# Notes on a Helical Minibinder Against a Surface-Adhesin E Family Protein

The chemical problem here is a mixed surface. The target offers a strand with nonpolar side chains and exposed backbone, flanked by loops and helices that carry both positive and negative charges. A binder must cover the greasy part, satisfy the backbone and match the charges, all from one face of a helix. The target is a surface-adhesin E family protein from an unclassified Brevundimonas, and the sequence shown may be only one domain of it. The binder is an 80-residue minibinder.

Target sequence: MTPTWRNLHTGPLTALTLVLSATATHAQSPTLPGGSYTLFAGNGASANFIVENSISRTGERVRLAIYRVYAEGAATSRGIRDQEVIAGEIDCGTRTWRMLSADAFTATGQWIASFPAEAETPIRPEQTWDFAAKIVCGEVRMPSSATVSGAVAARALGRSRLGL

Starting binder sequence: MSELAEGMTEEEIEEFKEELREGIEENKEAIEILEKKIKILEKLGGKDPEIKEAIAELYVELNFAEEDKSWKKELLKELE

In silico complex, binder last:
């Protein structure tokens, strides 16, 4: 039994699921981005990378994508979610952020689902987006020793870091 | 809370909580050590490229310890 969309919510998420389904039937499926991936954070469940060529700055606002690889896959009706790309926007002045979109993928990179934009919220301390903000807002240098090319290498490095 | 603990006995839940508390404490200790190492390196030569890279690598370790601590605290909250 898959705990995926049912565990997210039975009522309110139905509208979000419909929007994602309609979008998917119209456009080419999202793909994992190319370019440099830099490991910067994680926990026992996942490792997180900044997709370096996704960084775009406008004044105090920074858009970027984070790539996340999971230690354990999650079953869904469309495959086992193994990795995600989360596009976000950080306001360095107010220390707020919002998810612009997220795309979930199988271990081989097949797209499973997309999730729509969310409302802007304060960046919570000691979480992934707090660490991303410290880097892109200039408080901490981008680490370079854990930079790899492409999602396949990033997945391998991230899983190795998780002890897999 | 009930979903995270589904299928677990009360004894298993308490054992899991204790493992989380131990992990949180281990992360706190790692954070203290990492912060001290970063401060030392910053004083020794924050302009040296090799030292800057070592500091950046320590920040990755710090981020992992902090995120893992926060994650375990949230899990513990769900069990309590």
């Amino acid at each position: 039994m898959t705990p995926t969309w049912r565990n997210l919510h039975t009522g309110p998420l139905t509208a979000l699921t419909l929007v994602l389904s309609a979008t998917a039937t119209h456009a080419q499926s999202p793909t994992l981005p190319g370019g440099s991936y830099t490991l910067f954070a994680g926990n026992g469940a996942s490792a997180n990378f900044i997709v370096e060529n996704s960084i775009s700055r406008t004044g105090e606002r920074v858009r970027l994508a984070i790539y996340r690889v999971y230690a354990e896959g999650a079953a869904t009706s469309r495959g086992i979610r193994d990795q995600e790309v989360i596009a976000g926007e950080i306001d360095c002045g107010t220390r707020t952020w919002r998810m612009l979109s997220a795309d979930a993928f199988t271990a081989t990179g097949q797209w499973i689902a997309s999730f729509p934009a969310e409302a802007e919220t304060p960046i919570r301390p000691e979480q992934t987006w707090d660490f991303a903000a410290k880097i892109v807002c200039g408080e901490v240098r981008m680490p370079s020793s854990a930079t790899v090319s492409g999602a396949v290498a990033a997945r391998a490095l991230g899983r190795s870091r998780l002890g897999l | 809370m009930s979903e995270l603990a589904e299928g677990m006995t009360e004894e298993e839940i308490e054992e899991f909580k204790e493992e989380l508390r131990e992990g949180i404490e281990e992360n706190k200790e790692a954070i203290e050590i990492l912060e001290k190492k970063i401060k030392i390196l910053e004083k020794l030569g924050g302009k040296d490229p090799e030292i800057k890279e070592a500091i950046a690598e320590l920040y990755v370790e710090l981020n992992f310890a902090e995120e893992d601590k926060s994650w375990k605290k949230e899990l513990l909250k769900e069990l309590e």

On the target, L39, F40, A41, G42 and N43 form the strand. F131 adds an aromatic ring from a helix, R141 and R161 bring positive charge, and E126 brings negative charge. All the starting binder's contacts come from its helix 2, between K52 and W71. Structures and outcomes alike are computed, and no experiment has yet tested any of them. Each variant is compared with the reference, the best design so far, and replaces it only if it is superior.

1. The first mutation is N to D at position 63 of the binder. The variant is far inferior to the reference by the score, and the starting design stays. In the reference, the N63 side chain hydrogen-bonds to the backbone of target F40 and touches A41 and F131. With D63, the model no longer places this residue with confidence. The likely reason is charge: aspartate is close to asparagine in size but brings a negative charge to a spot where a neutral amide serves well.

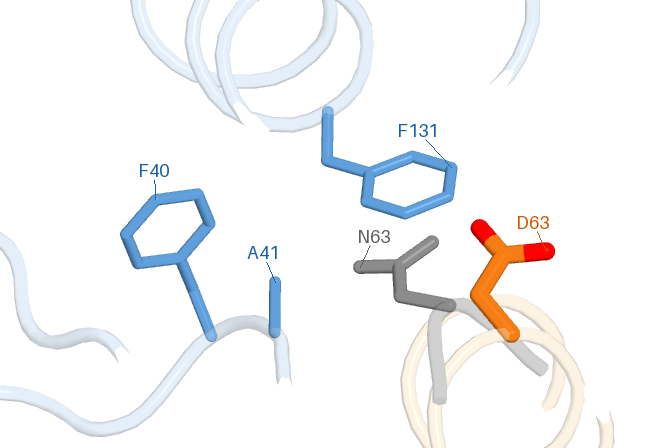
Close-up of N63D, with the old side chain in gray, the new one in orange and target residues F40, A41 and F131 in blue. Only one of the repeated predictions is pictured each time, with dashes for its possible hydrogen bonds; only those that persist from model to model count as bonds in the text.

2. The next mutation is E to M at position 67. The calculation favors it, and the variant becomes the new reference. E67 hydrogen-bonds to the target's T128 and to the backbone of G42, and also touches N43 and F131. M67 gives up both hydrogen bonds, keeps contact with all four residues and adds A41. A nonpolar side chain probably suits A41 and F131 better than a charged one, enough to outweigh the lost polar contacts.

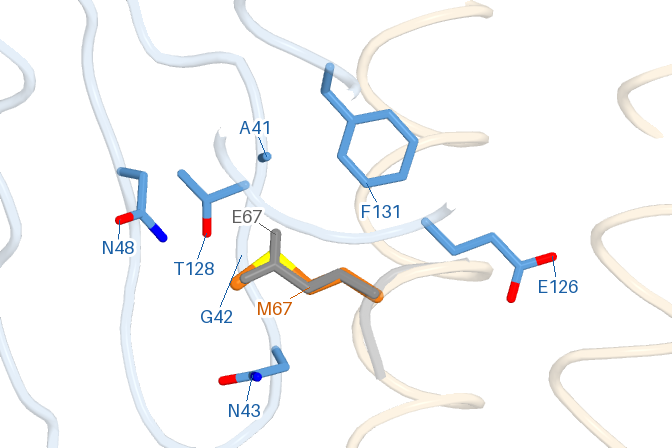
Close-up of E67M with target residues A41, G42, N43, N48, E126, T128 and F131.

3. Two mutations come together: F to S at position 64 and E to D at position 66. The pair is strongly disfavored by the calculation, so the reference is unchanged. F64 covers target L39, A41, G42 and R161, while E66 lies against F131 and close to the like-charged E126. In the variant, neither new residue has a reliably predicted position. Serine is small and polar, so it probably cannot replace the phenylalanine ring on this nonpolar patch, though the pair does not show how much E66D contributes.

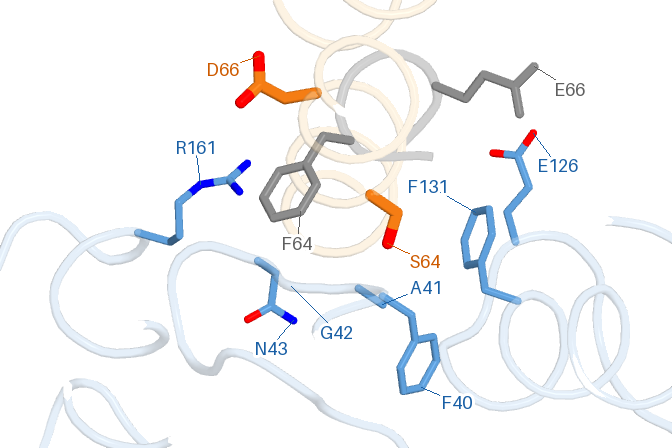
Close-up of F64S and E66D with target residues F40, A41, G42, N43, E126, F131 and R161.

4. This variant carries A to S at position 56 and E to Q at position 61. By the score it is inferior, and the reference stands. A56 rests against target R141 and P143, and S56 keeps only R141. E61 forms a salt bridge with R161, whereas Q61 has no steady partner. Glutamine has no charge to pair with arginine, which plausibly costs predicted affinity, but the two mutations are not separated.

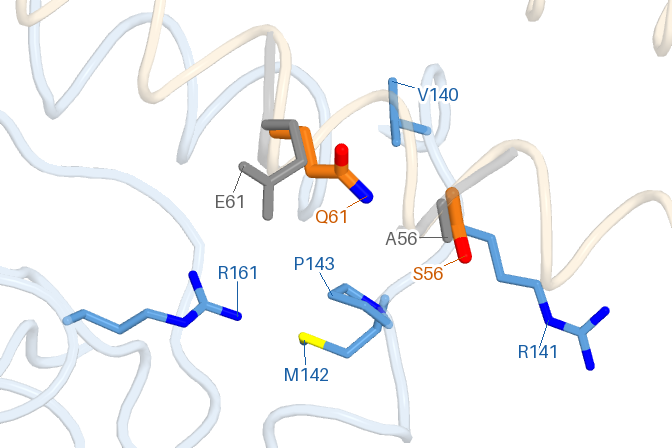
Close-up of A56S and E61Q with target residues V140, R141, M142, P143 and R161.

5. Here K becomes A at position 52 and V becomes L at position 60. The variant is far superior by the score and becomes the reference. K52 sits near target R141, positive against positive. A52 removes that clash of charge, and its backbone hydrogen-bonds to R141, while neighboring E53 gains a salt bridge with the same arginine. L60 keeps V60's contacts with F40 and P143 and adds L39 and M142. E57 loses its hydrogen bond to S145. Less repulsion and more nonpolar contact both fit the gain, but their shares are unknown.

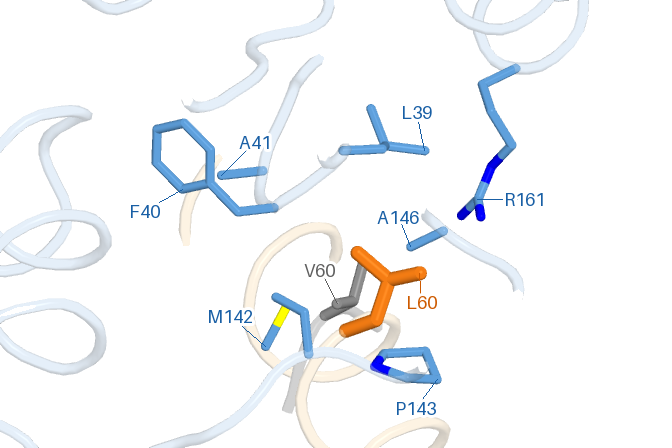
Close-up of V60L with target residues L39, F40, A41, M142, P143, A146 and R161.

6. Now A changes to M at position 52 and F to Q at position 64. The calculation disfavors this variant heavily, and the reference is kept. M52 loses the backbone hydrogen bond to target R141 and has only marginal contact with it. Q64 touches G42 alone, where F64 also reaches L39, A41 and R161. A polar amide is probably a poor substitute for an aromatic ring here, although M52 may add to the loss.

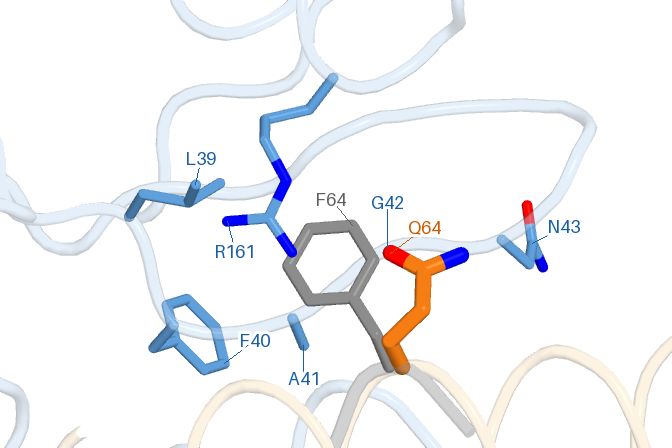
Close-up of F64Q with target residues L39, F40, A41, G42, N43 and R161.

7. Two larger side chains arrive at once, L to F at position 60 and M to F at position 67. The result is inferior to the reference, which does not change. F60 gives up target F40 but gains A146 and R161; F67 keeps all of M67's contacts and adds Q127. Elsewhere, N63 no longer touches A41, and D68 loses its hydrogen bond to the backbone of G44. The new rings may be too bulky for their neighbors, but the contacts give no clear verdict.

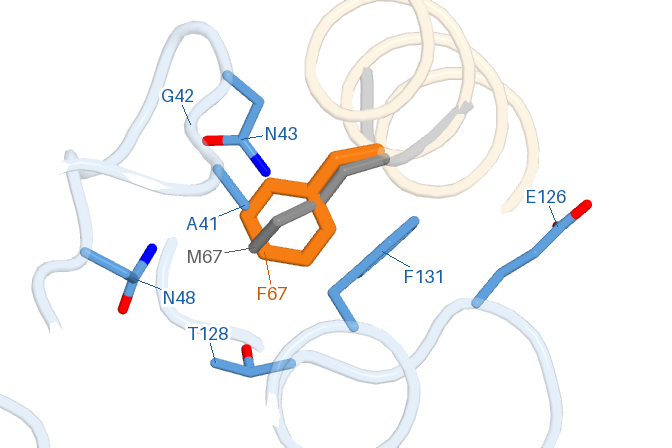
Close-up of M67F, the old binder laid onto the new pose, with target residues A41, G42, N43, N48, E126, T128 and F131.

8. This variant combines E to W at position 61 with N to E at position 63. It is far inferior by the score, and the reference holds. E61 pairs with target R161, and N63 bonds to the backbone of F40 while touching A41 and F131. Neither replacement is confidently placed. Both changes remove a polar match, and E63, like D63 earlier, puts an acid where the neutral amide worked, so charge is again a reasonable suspect.

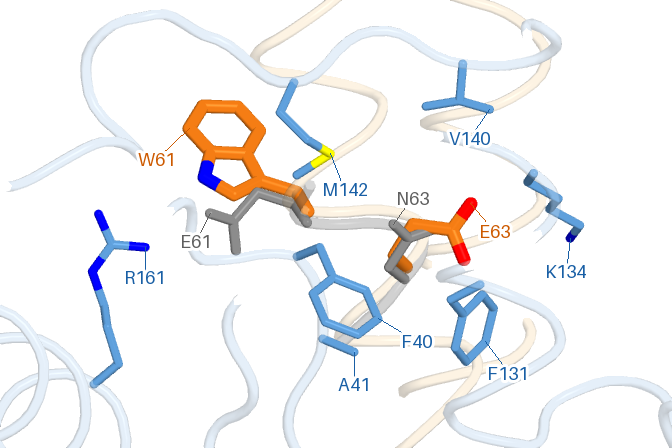
Close-up of N63E and E61W with target residues F40, A41, F131, K134, V140, M142 and R161.

9. Valine replaces glutamate twice, E to V at position 57 and E to V at position 66. The score hardly moves, and the reference is retained. V57 keeps E57's contact with target P143. V66 still touches F131, and now E126 too, without the like charge that E66 holds near it. Any benefit from easing that repulsion appears to be small or offset.

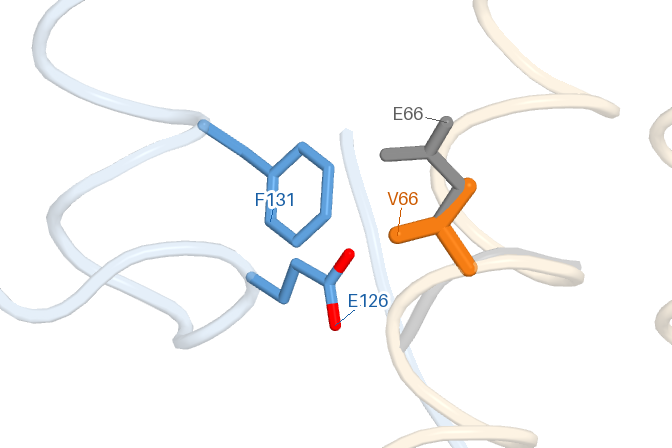
Close-up of E66V with target residues E126 and F131.

10. The pair is N to E at position 63 and F to Y at position 64. The calculation disfavors it by a wide margin, leaving the reference in place. The hydrogen bond from N63 to the backbone of target F40 and the cover that F64 gives L39, A41, G42 and R161 both lose their confident prediction. The added acid at position 63 is a likely contributor; whether tyrosine alone would be accepted cannot be told.

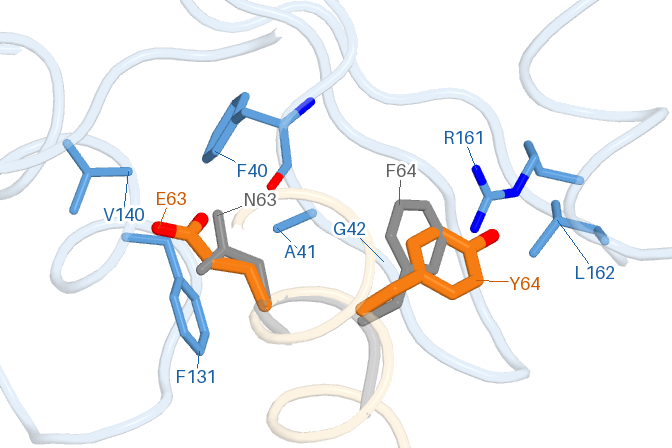
Close-up of F64Y and N63E, the variant laid onto the earlier design's pose, with target residues F40, A41, G42, F131, V140, R161 and L162.

11. Next come Y to S at position 59 and F to W at position 64. The variant is level with the reference, which remains. S59 has only faint contact with target V140, R141 and M142, where Y59 rests firmly on V140. W64 keeps every contact of F64 and adds A47. Another large aromatic side chain apparently fits at 64, and any cost at 59 is either small or balanced by it.

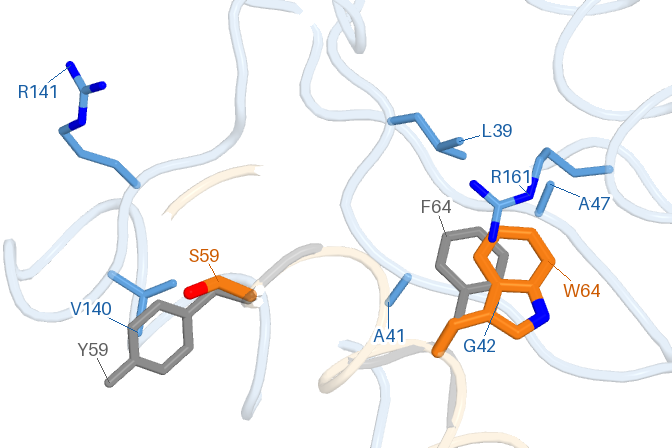
Close-up of F64W and Y59S, the old binder laid onto the new pose, with target residues L39, A41, G42, A47, V140, R141 and R161.

12. A single mutation, A to V at position 52, is tested alone. It makes no real difference by the score, and the reference is kept. A52 offers a backbone hydrogen bond to target R141, while V52 touches the same residue through side-chain contact instead. Both are small, uncharged residues, which may be why the exchange is neutral.

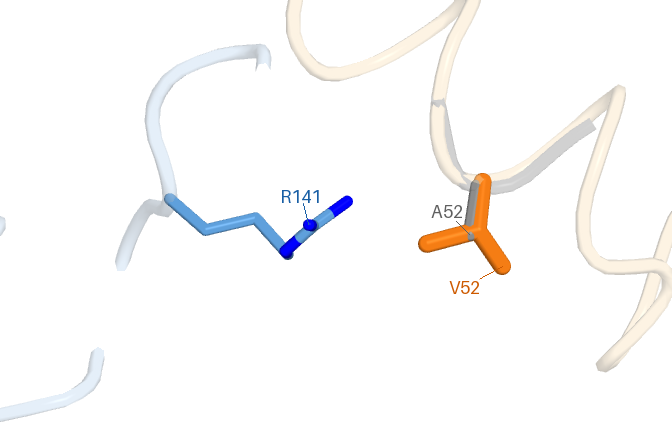
Close-up of A52V with target residue R141.

13. Here E changes to F at position 57 and S to H at position 70. The outcome is a tie, so the reference carries on. F57 still lies on target P143, as E57 does. H70 keeps the hydrogen bond to Q127 and makes further contact with Q127 and E126, while E66 is no longer close to E126. The contacts do not explain why this brings no gain.

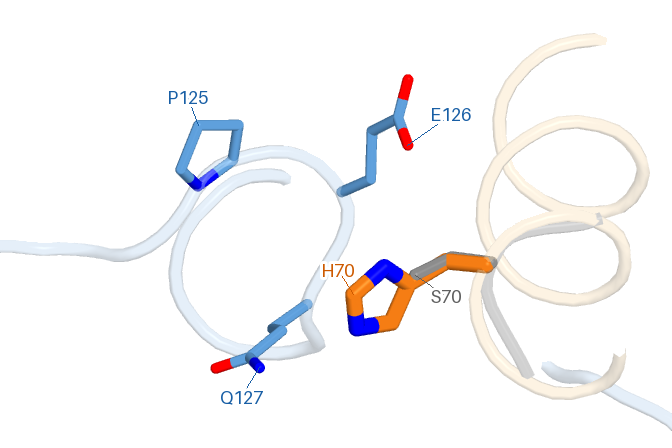
Close-up of S70H with target residues P125, E126 and Q127.

14. Methionine enters twice, E to M at position 53 and F to M at position 64. The variant is inferior by the score, and the reference stays. E53 has a salt bridge with target R141 and hydrogen bonds to S144 and its backbone; M53 retains only the contact with P143. M64 still covers L39, A41 and G42 but loses R161. The loss of E53's charge and polar bonds is a plausible cause, with M64 as a possible partner in it.

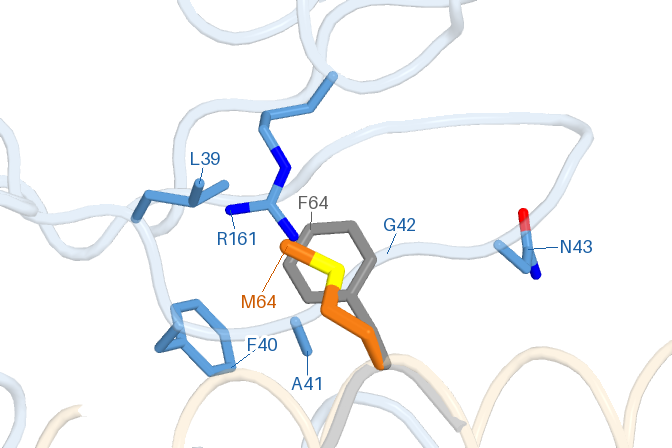
Close-up of F64M with target residues L39, F40, A41, G42, N43 and R161.

15. Position 64 is now changed alone, F to D. The variant is far inferior by the score, and the reference is unchanged. D64 gains a salt bridge with target R161 and a hydrogen bond to the backbone of G42, but gives up contact with L39 and A41. The pose shifts, E61 loses its own salt bridge with R161, and D68 loses its contacts with N43 and G44. A small charged side chain is probably unsuited to a nonpolar patch, even with an arginine nearby.

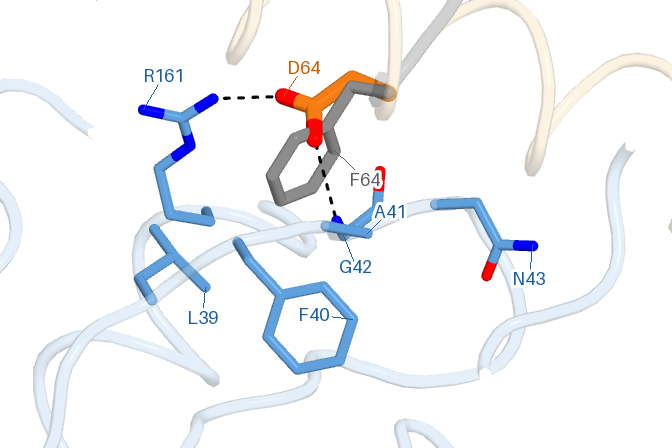
Close-up of F64D with target residues L39, F40, A41, G42, N43 and R161.

The best design overall is the starting binder with E67M, K52A and V60L. It is far superior to the start by the score, and its predicted interface is confident.

Final binder sequence: MSELAEGMTEEEIEEFKEELREGIEENKEAIEILEKKIKILEKLGGKDPEIAEAIAELYLELNFAEMDKSWKKELLKELE

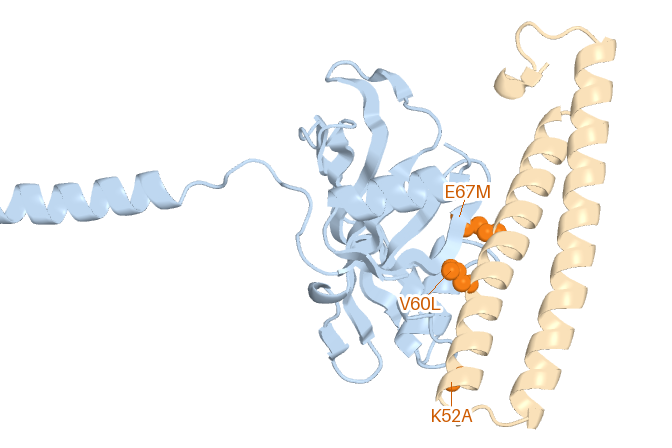
The whole final complex, with the target in pale blue, the binder in pale orange and the side chains that differ from the start as orange spheres.

What does this target want from a binder? The predictions favor a helix with a nonpolar center and well-placed polar and acidic neighbors.

At position 64, a large aromatic residue is the best-supported choice for covering L39, A41 and G42. Phenylalanine serves, and tryptophan holds level in a pair. Aspartate fails alone, while serine, glutamine and methionine appear only in losing pairs. Position 67 prefers methionine to glutamate. Leucine at 60 looks good, but it arrived with K52A. Phenylalanine at 60 and 67 was tried only jointly, and lost.

Position 63 calls for asparagine, whose side chain bonds to the backbone of F40. Aspartate fails there alone, and glutamate fails in both pairs that include it, so acids are best avoided.

Near the arginines, charge deserves attention. Glutamates at 53 and 61 pair with R141 and R161, and the variants that remove them do worse, though always with a second mutation present. At 52, close to R141, alanine and valine are equivalent, and a small uncharged residue seems a safer choice than lysine.

Positions 57, 59, 66 and 70 look more tolerant, but their neutral changes were made in pairs, so opposing effects could be hidden. K69, D68 and W71 also contact the target in the final model, but they were never varied, so their importance remains open.